# A Nanobody Against a UPF0033 Domain-Containing Protein

The target is a bacterial UPF0033 domain-containing protein, and the binder is a nanobody. Residues are numbered sequentially along each chain as shown.

Target sequence: MAETVDARGLSCPQPVINAHKKMKETGSGTFEVLVDTATSRDNVTRMATREGWNAEVREEGEDILLVLKK

Starting nanobody, the first reference: QVQLQESGGGLVQAGGSLRLSCAVSGIIAEDYFIYWYRQAPGKQRELVAIIISDDLTFYADSAKGRFTISRDNTKNTVYLQMDNLKPEDTAVYYCNANSLDDSYWGQGTQVTVSS

Backbone model:
Amino acid sequence: MAETVDARGLSCPQPVINAHKKMKETGSGTFEVLVDTATSRDNVTRMATREGWNAEVREEGEDILLVLKK
Amino acid sequence: QVQLQESGGGLVQAGGSLRLSCAVSGIIAEDYFIYWYRQAPGKQRELVAIIISDDLTFYADSAKGRFTISRDNTKNTVYLQMDNLKPEDTAVYYCNANSLDDSYWGQGTQVTVSS
Repeated sequence: MAETVDARGLSCPQPVINAHKKMKETGSGTFEVLVDTATSRDNVTRMATREGWNAEVREEGEDILLVLKK
Repeated sequence: QVQLQESGGGLVQAGGSLRLSCAVSGIIAEDYFIYWYRQAPGKQRELVAIIISDDLTFYADSAKGRFTISRDNTKNTVYLQMDNLKPEDTAVYYCNANSLDDSYWGQGTQVTVSS
């Protein structure tokens, strides 16, 4: 079961930092990042792609779920 | 040997400007996320700015509109241009090179802003 990094309500650039930290801890595999703005979605996605991770976007009501996988 | 060496700090009047440099050796700065952090006495270290690529940079709210992070890949050096400085910006500023595998820190450079 994939772990979720809850980055809702966080100011830029904290969602990017938290996601990157989880990537370092995980190494490879799958985890999720929960954000509540398009800006956070885009920033985390760009960072993930640069690090060689795949990012899939899913809507979760008013929130946005990013599924990161490597 | 990996080294990150900060320079450019000093004493400046409020409203003034400084440009900090982070000279990187032993690794290629372009392959890393480069962070600038600062730490004032008795406070936790706080993020100031990140450069991931030339067109992917982020700033803490306290730095937005006043600070600019940039990189010169030919000199393997990252800069923090700090404008409109305030006494609250007084701190030791550190650069950090971070990748999925590695993390390296500089020794820090003191910035003191007098009012």

Every structure and every binding effect below was computed, not measured, so whether any of these designs really binds is unknown.

## CDR3, CDR1 and CDR2: one position in each

### Trial 1

Problem: Will L100->M, in CDR3 of the binder, let it engage the target more strongly?

Solution: No, about as strongly, by prediction; the reference stays as it is. L100 packs against the target's H20, M23, K24 and E51. M100 keeps only M23 and K24, and binder I52 also loses its packing on target R50. One likely reason for the small effect is that methionine is still a hydrophobic side chain of similar size.

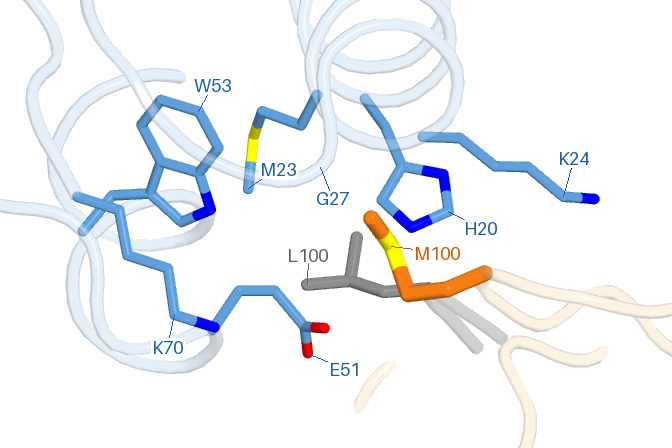
Close-up of L100->M with the old side chain in gray, the new one in orange and target residues, including H20, M23, K24 and E51, in blue. Dashes in these pictures mark polar contacts in a single prediction; the discussion ignores those that don't recur across predictions.

### Trial 2

Problem: If I28->D were made in CDR1, would you call the result a stronger or weaker binder?

Solution: Neither; the prediction is comparable to before, and the reference is kept. Neither I28 nor D28 has a lasting contact with the target. The model does place the binder's R71 near the target's R50, two positive charges close together, but with no visible penalty. The position probably matters little because it sits away from the contact surface.

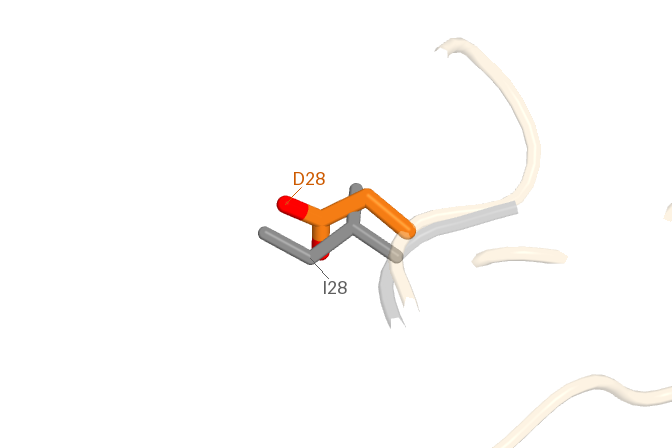
Close-up of I28->D; no target residue is close enough to be drawn.

### Trial 3

Problem: Would swapping the reference for the Y59->N variant, changed in CDR2, improve our predicted hit against the target?

Solution: No, it's a lateral change in the predictions, and the reference stands. Y59 only grazes the target's C12 and P13, and N59 does the same. Elsewhere, binder L47 loses its packing on target I17, and binder I52 loses its packing on M47 and R50. The contacts alone might suggest a weaker binder, so they don't fully explain this result.

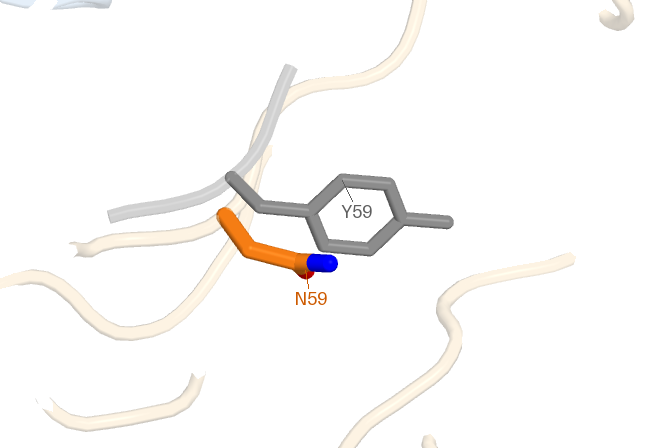
Close-up of Y59->N; no target residue is close enough to be drawn.

## CDR1 and CDR3: the surface around H20

### Trial 4

Problem: Is Y35->H, in CDR1, predicted to let the binder engage the target more strongly?

Solution: No, less strongly, so the reference is unchanged. Y35 lies lightly against the target's I17 and H20. With H35, the model no longer settles on a trustworthy placement, so there are no new contacts to read. A plausible reason is that histidine is smaller and more polar than tyrosine, which suits a neighbor as greasy as I17 less well.

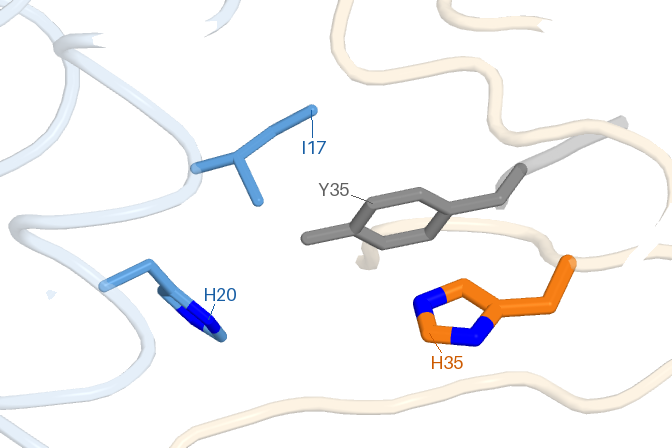
Close-up of Y35->H, with target residues I17 and H20 drawn.

### Trial 5

Problem: If L100->K were made in CDR3, would you call the result a stronger or weaker binder?

Solution: Weaker, according to the prediction; the reference remains. L100 packs on the target's H20, M23, K24 and E51, and the lysine variant gives no dependable arrangement to compare with it. Lysine puts a positive charge where a greasy side chain was, close to the target's own positive K24. That probably outweighs any attraction to the negative E51.

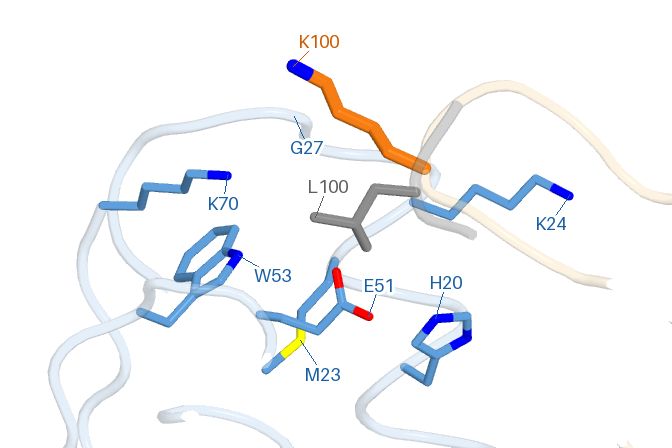
Close-up of L100->K, with target residues including H20, M23, K24 and E51 drawn.

### Trial 6

Problem: Would swapping the reference for the F33->L variant, changed in CDR1, improve our predicted hit?

Solution: No, it's a lateral change as modelled, and the reference carries on. F33 packs on the target's H20, M47 and E51, while the smaller L33 keeps only H20. Binder L47 also loses its packing on target I17. Leucine is still hydrophobic, which may be why the predicted cost is so small despite the thinner contacts.

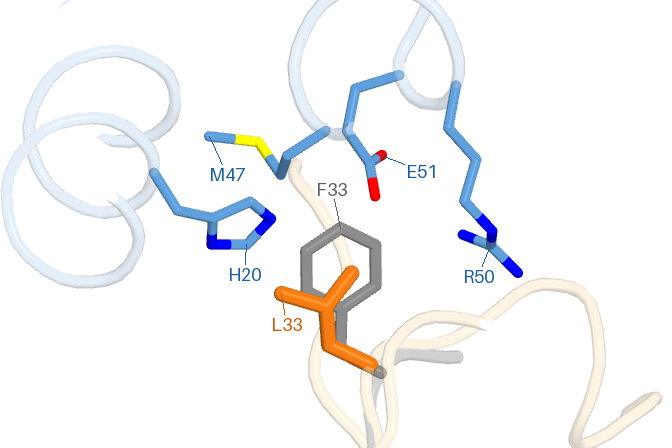
Close-up of F33->L, with target residues H20, M47, R50 and E51 drawn.

### Trial 7

Problem: Will E30->S, in CDR1, let the binder engage the target more strongly?

Solution: No, about as strongly, the model expects, and the reference holds. The binder's backbone at position 30 hydrogen-bonds to the target's R50, and it does so with either residue. Binder L100 loses its packing on target E51. Because the bond comes from the backbone, the side chain here is probably of little consequence.

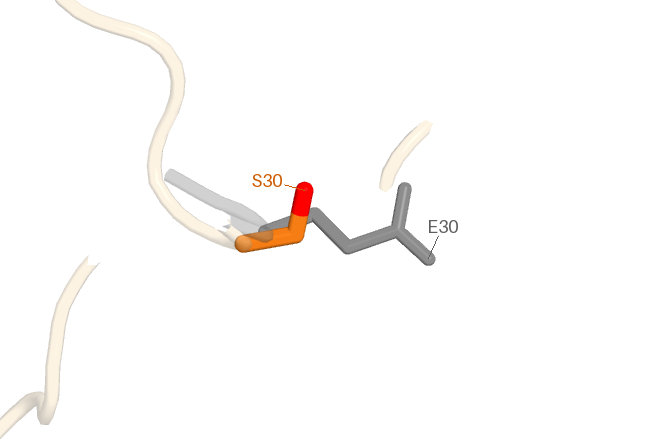
Close-up of E30->S; no target residue is close enough to be drawn.

### Trial 8

Problem: If Y35->K were made in CDR1, would you call the result a stronger or weaker binder?

Solution: Weaker, by prediction, and the reference is retained. Y35 rests lightly near the target's I17 and H20; K35 leaves the model without a pose it can stand behind. The likely trouble is a charged, flexible side chain replacing an aromatic one beside hydrophobic I17. Histidine, also more polar than tyrosine, is predicted to be weaker here too.

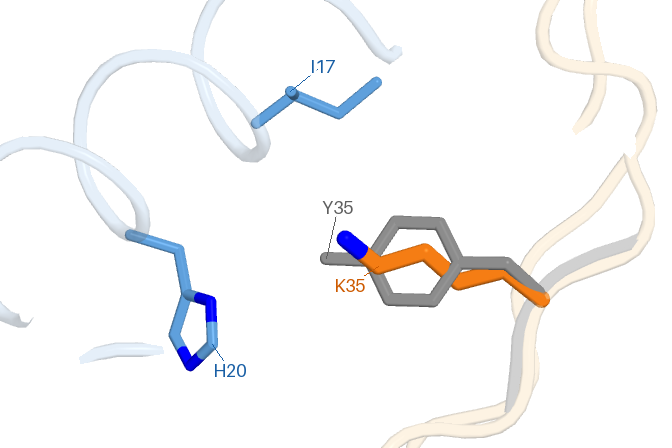
Close-up of Y35->K, the variant laid onto the earlier design's pose, with target residues I17 and H20 drawn.

### Trial 9

Problem: Would swapping the reference for the L100->G variant, changed in CDR3, improve our predicted hit?

Solution: No, the prediction is a setback, and the reference stays. L100 packs on the target's H20, M23, K24 and E51. Glycine has no side chain to do that, and the variant's placement on the target is too uncertain to interpret. Read alongside methionine and lysine, the result suggests that this position needs a hydrophobic side chain with some bulk.

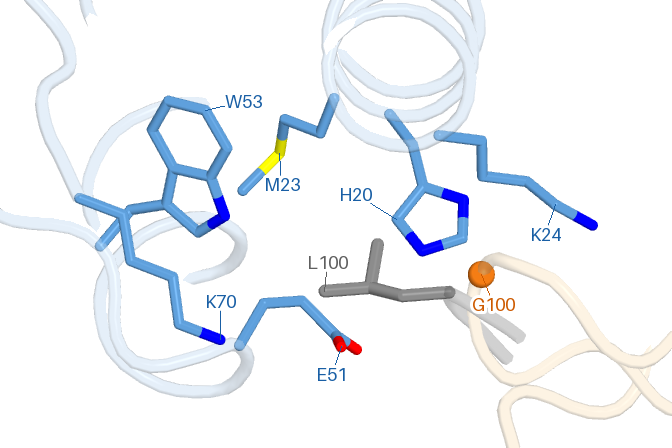
Close-up of L100->G, the variant laid onto the earlier design's pose, with target residues including H20, M23, K24 and E51 drawn.

## CDR2: facing I17, R46, M47 and R50

### Trial 10

Problem: Will I52->E, in CDR2, let the binder engage the target more strongly?

Solution: No, less strongly, as computed; the reference is kept. I52 packs on the target's M47 and R50, and its backbone hydrogen-bonds to R50. With E52, no reliable pose emerges. Glutamate could in principle attract the positive R50, but putting a charge beside the greasy M47 probably costs more than that attraction returns.

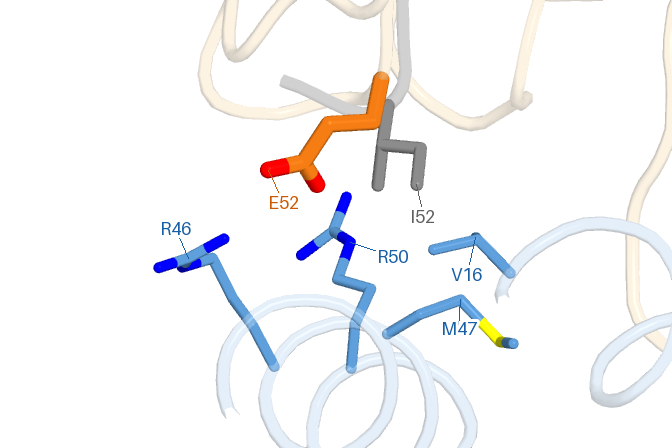
Close-up of I52->E, with target residues V16, R46, M47 and R50 drawn.

### Trial 11

Problem: If I50->L were made in CDR2, would you call the result a stronger or weaker binder?

Solution: Stronger, by prediction, so I50->L is carried forward into a new reference. The contacts do not explain why. I50 packs on the target's P13 and I17, whereas L50 only brushes I17. Binder L47 also loses its packing on I17, and binder F58 loses its packing on V16. The substitution does keep the side chain hydrophobic and the same size.

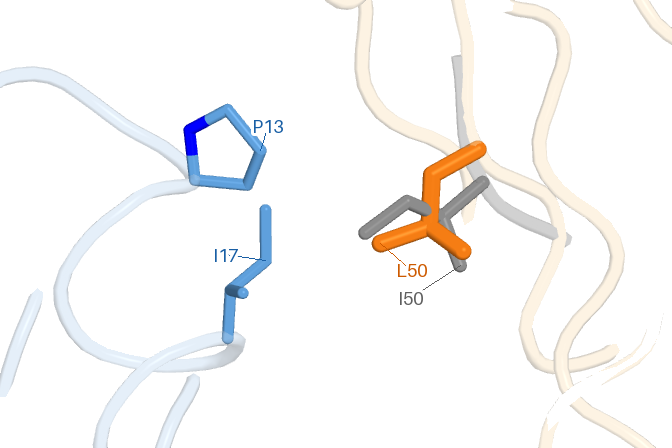
Close-up of I50->L, with target residues P13 and I17 drawn.

### Trial 12

Problem: Would swapping the new reference for its L56->D variant, changed in CDR2, improve our predicted hit?

Solution: No, a setback in the predictions; the reference with L50 stays. L56 packs on the target's R46. Aspartate carries the charge opposite to arginine's, so a gain might seem likely, yet the model finds no convincing pose for D56. Losing hydrophobic bulk here probably matters more than adding a negative charge.

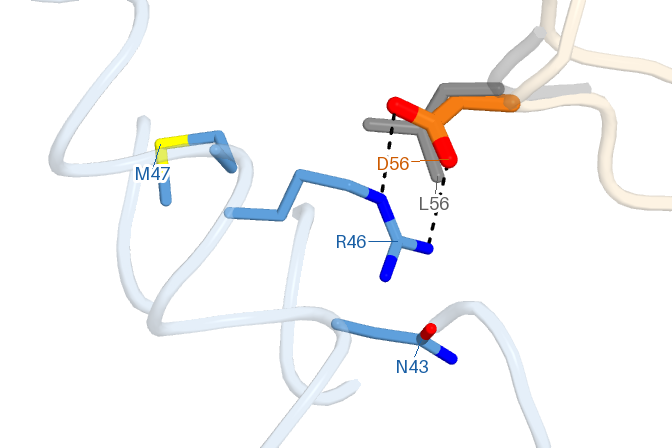
Close-up of L56->D, with target residues N43, R46 and M47 drawn.

### Trial 13

Problem: Will D55->G, also in CDR2, let the binder engage the target more strongly?

Solution: No, less strongly, by prediction, and the reference is unchanged. The backbone of D55 hydrogen-bonds to the target's R46. Glycine has a backbone too, but the variant's pose is too unsure to show whether the bond survives. The likeliest loss is the aspartate's negative charge near the positive R46.

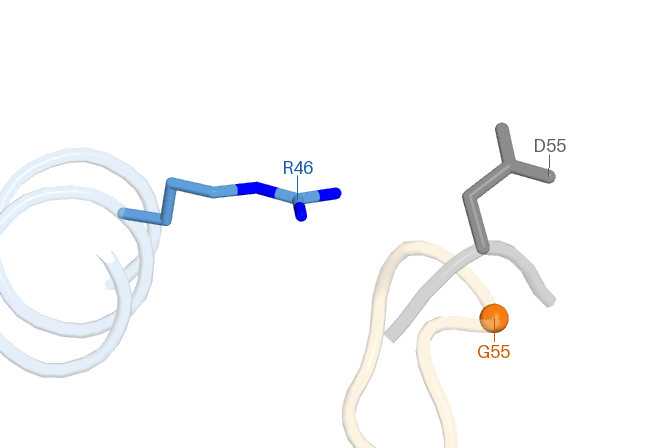
Close-up of D55->G, the variant laid onto the earlier design's pose, with target residue R46 drawn.

## CDR3, CDR1 and CDR2: K24, E51 and R46

### Trial 14

Problem: If S103->E were made in CDR3, would you call the result a stronger or weaker binder?

Solution: Stronger, the prediction says, so S103->E joins I50->L in the reference. The contact itself hardly changes: S103 and E103 both just touch the target's K24. Glutamate does bring a negative charge near that positive lysine, and a mild attraction at a distance could account for the gain.

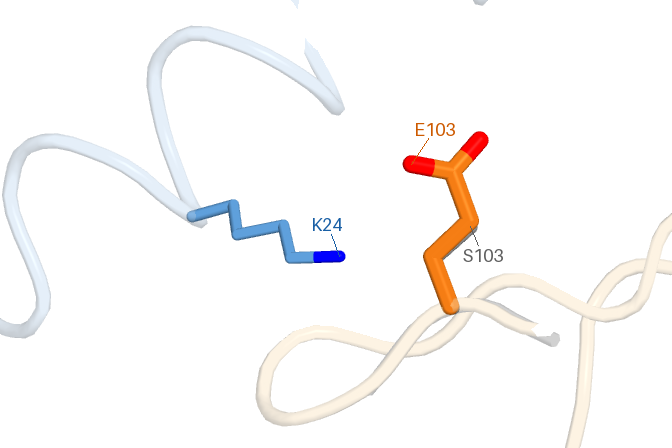
Close-up of S103->E, with target residue K24 drawn.

### Trial 15

Problem: Would swapping the reference for the F33->Y variant, changed in CDR1, improve our predicted hit?

Solution: No, a setback, as modelled, and the reference stays with F33. Y33 keeps the packing on the target's H20, M47 and E51 and even adds a hydrogen bond to E51. However, the backbone bond from binder E30 to target R50 disappears, as does binder I52's packing on M47. The added polar hydroxyl may disturb a spot that suits a purely hydrophobic side chain.

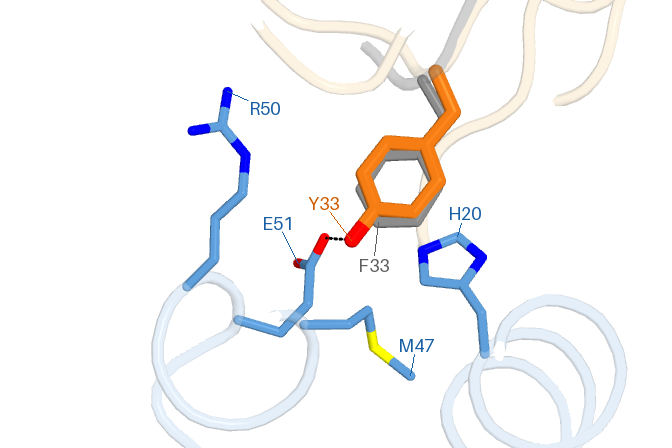
Close-up of F33->Y, with target residues H20, M47, R50 and E51 drawn.

### Trial 16

Problem: Will L56->F, in CDR2, let the binder engage the target more strongly?

Solution: Yes, and by a large margin in the predictions; L56->F enters the reference beside I50->L and S103->E. L56 packs on the target's R46 alone, while F56 packs on N43, R46 and M47. Binder I52 gives up its packing on M47. The larger aromatic ring probably covers more of the target's surface.

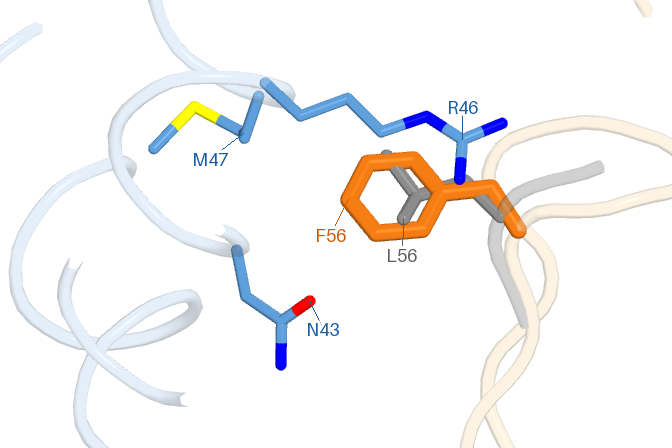
Close-up of L56->F, with target residues N43, R46 and M47 drawn.

### Trial 17

Problem: If D54->N were made in CDR2, would you call the result a stronger or weaker binder?

Solution: Neither; the predicted binding is comparable to before, and the reference keeps D54. Neither residue makes a lasting contact with the target. Removing the negative charge appears to cost nothing, probably because the side chain is not engaged.

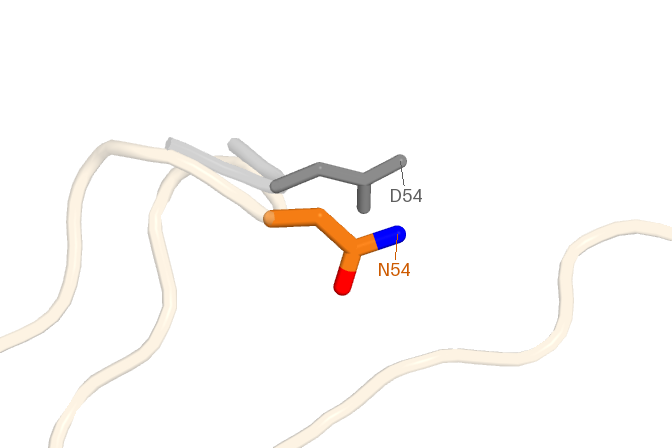
Close-up of D54->N; no target residue is close enough to be drawn.

## The design that comes out ahead

The best design overall is the starting nanobody with I50->L + S103->E + L56->F, and it is predicted to be a far stronger binder than the start.

Final nanobody: QVQLQESGGGLVQAGGSLRLSCAVSGIIAEDYFIYWYRQAPGKQRELVALIISDDFTFYADSAKGRFTISRDNTKNTVYLQMDNLKPEDTAVYYCNANSLDDEYWGQGTQVTVSS

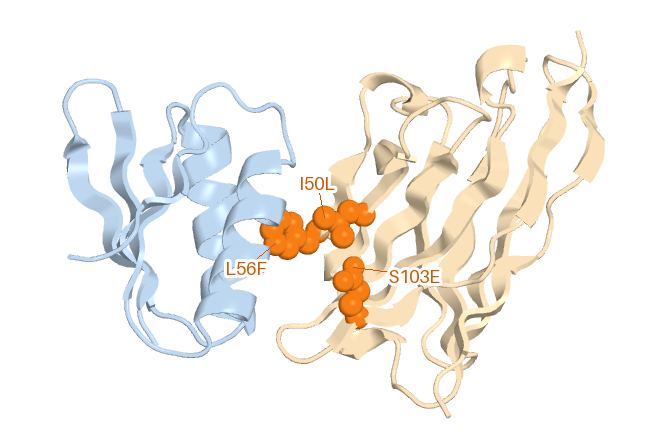
The whole final complex, with the target in pale blue, the binder in pale orange and the side chains that differ from the start as orange spheres.

## What this target wants from a binder

The predictions favor a binder that sets hydrophobic side chains against the target's helices and places negative charge near its lysine and arginines.

Binder position 56 offers the clearest lesson. It favors a large aromatic side chain, which in the final model packs on target N43, R46 and M47; leucine is workable, and aspartate is best avoided. Next to it, keep D55, which the final model shows in a salt bridge with target R46.

Position 100 wants a hydrophobic side chain with bulk, leucine or methionine, over target H20, M23, K24 and E51. Avoid lysine and glycine. Position 33 accepts phenylalanine or leucine, but tyrosine is predicted to be weaker despite its extra hydrogen bond. Position 35 should stay tyrosine rather than histidine or lysine, and position 52 should stay hydrophobic rather than become glutamate.

Two gains call for more caution. Leucine is favored over isoleucine at position 50, though the contacts don't show why. Glutamate is favored over serine at position 103, plausibly through its charge near target K24.

Positions 28, 30, 54 and 59 tolerate the single substitutions tried there, so they offer room for change but little sign of added strength.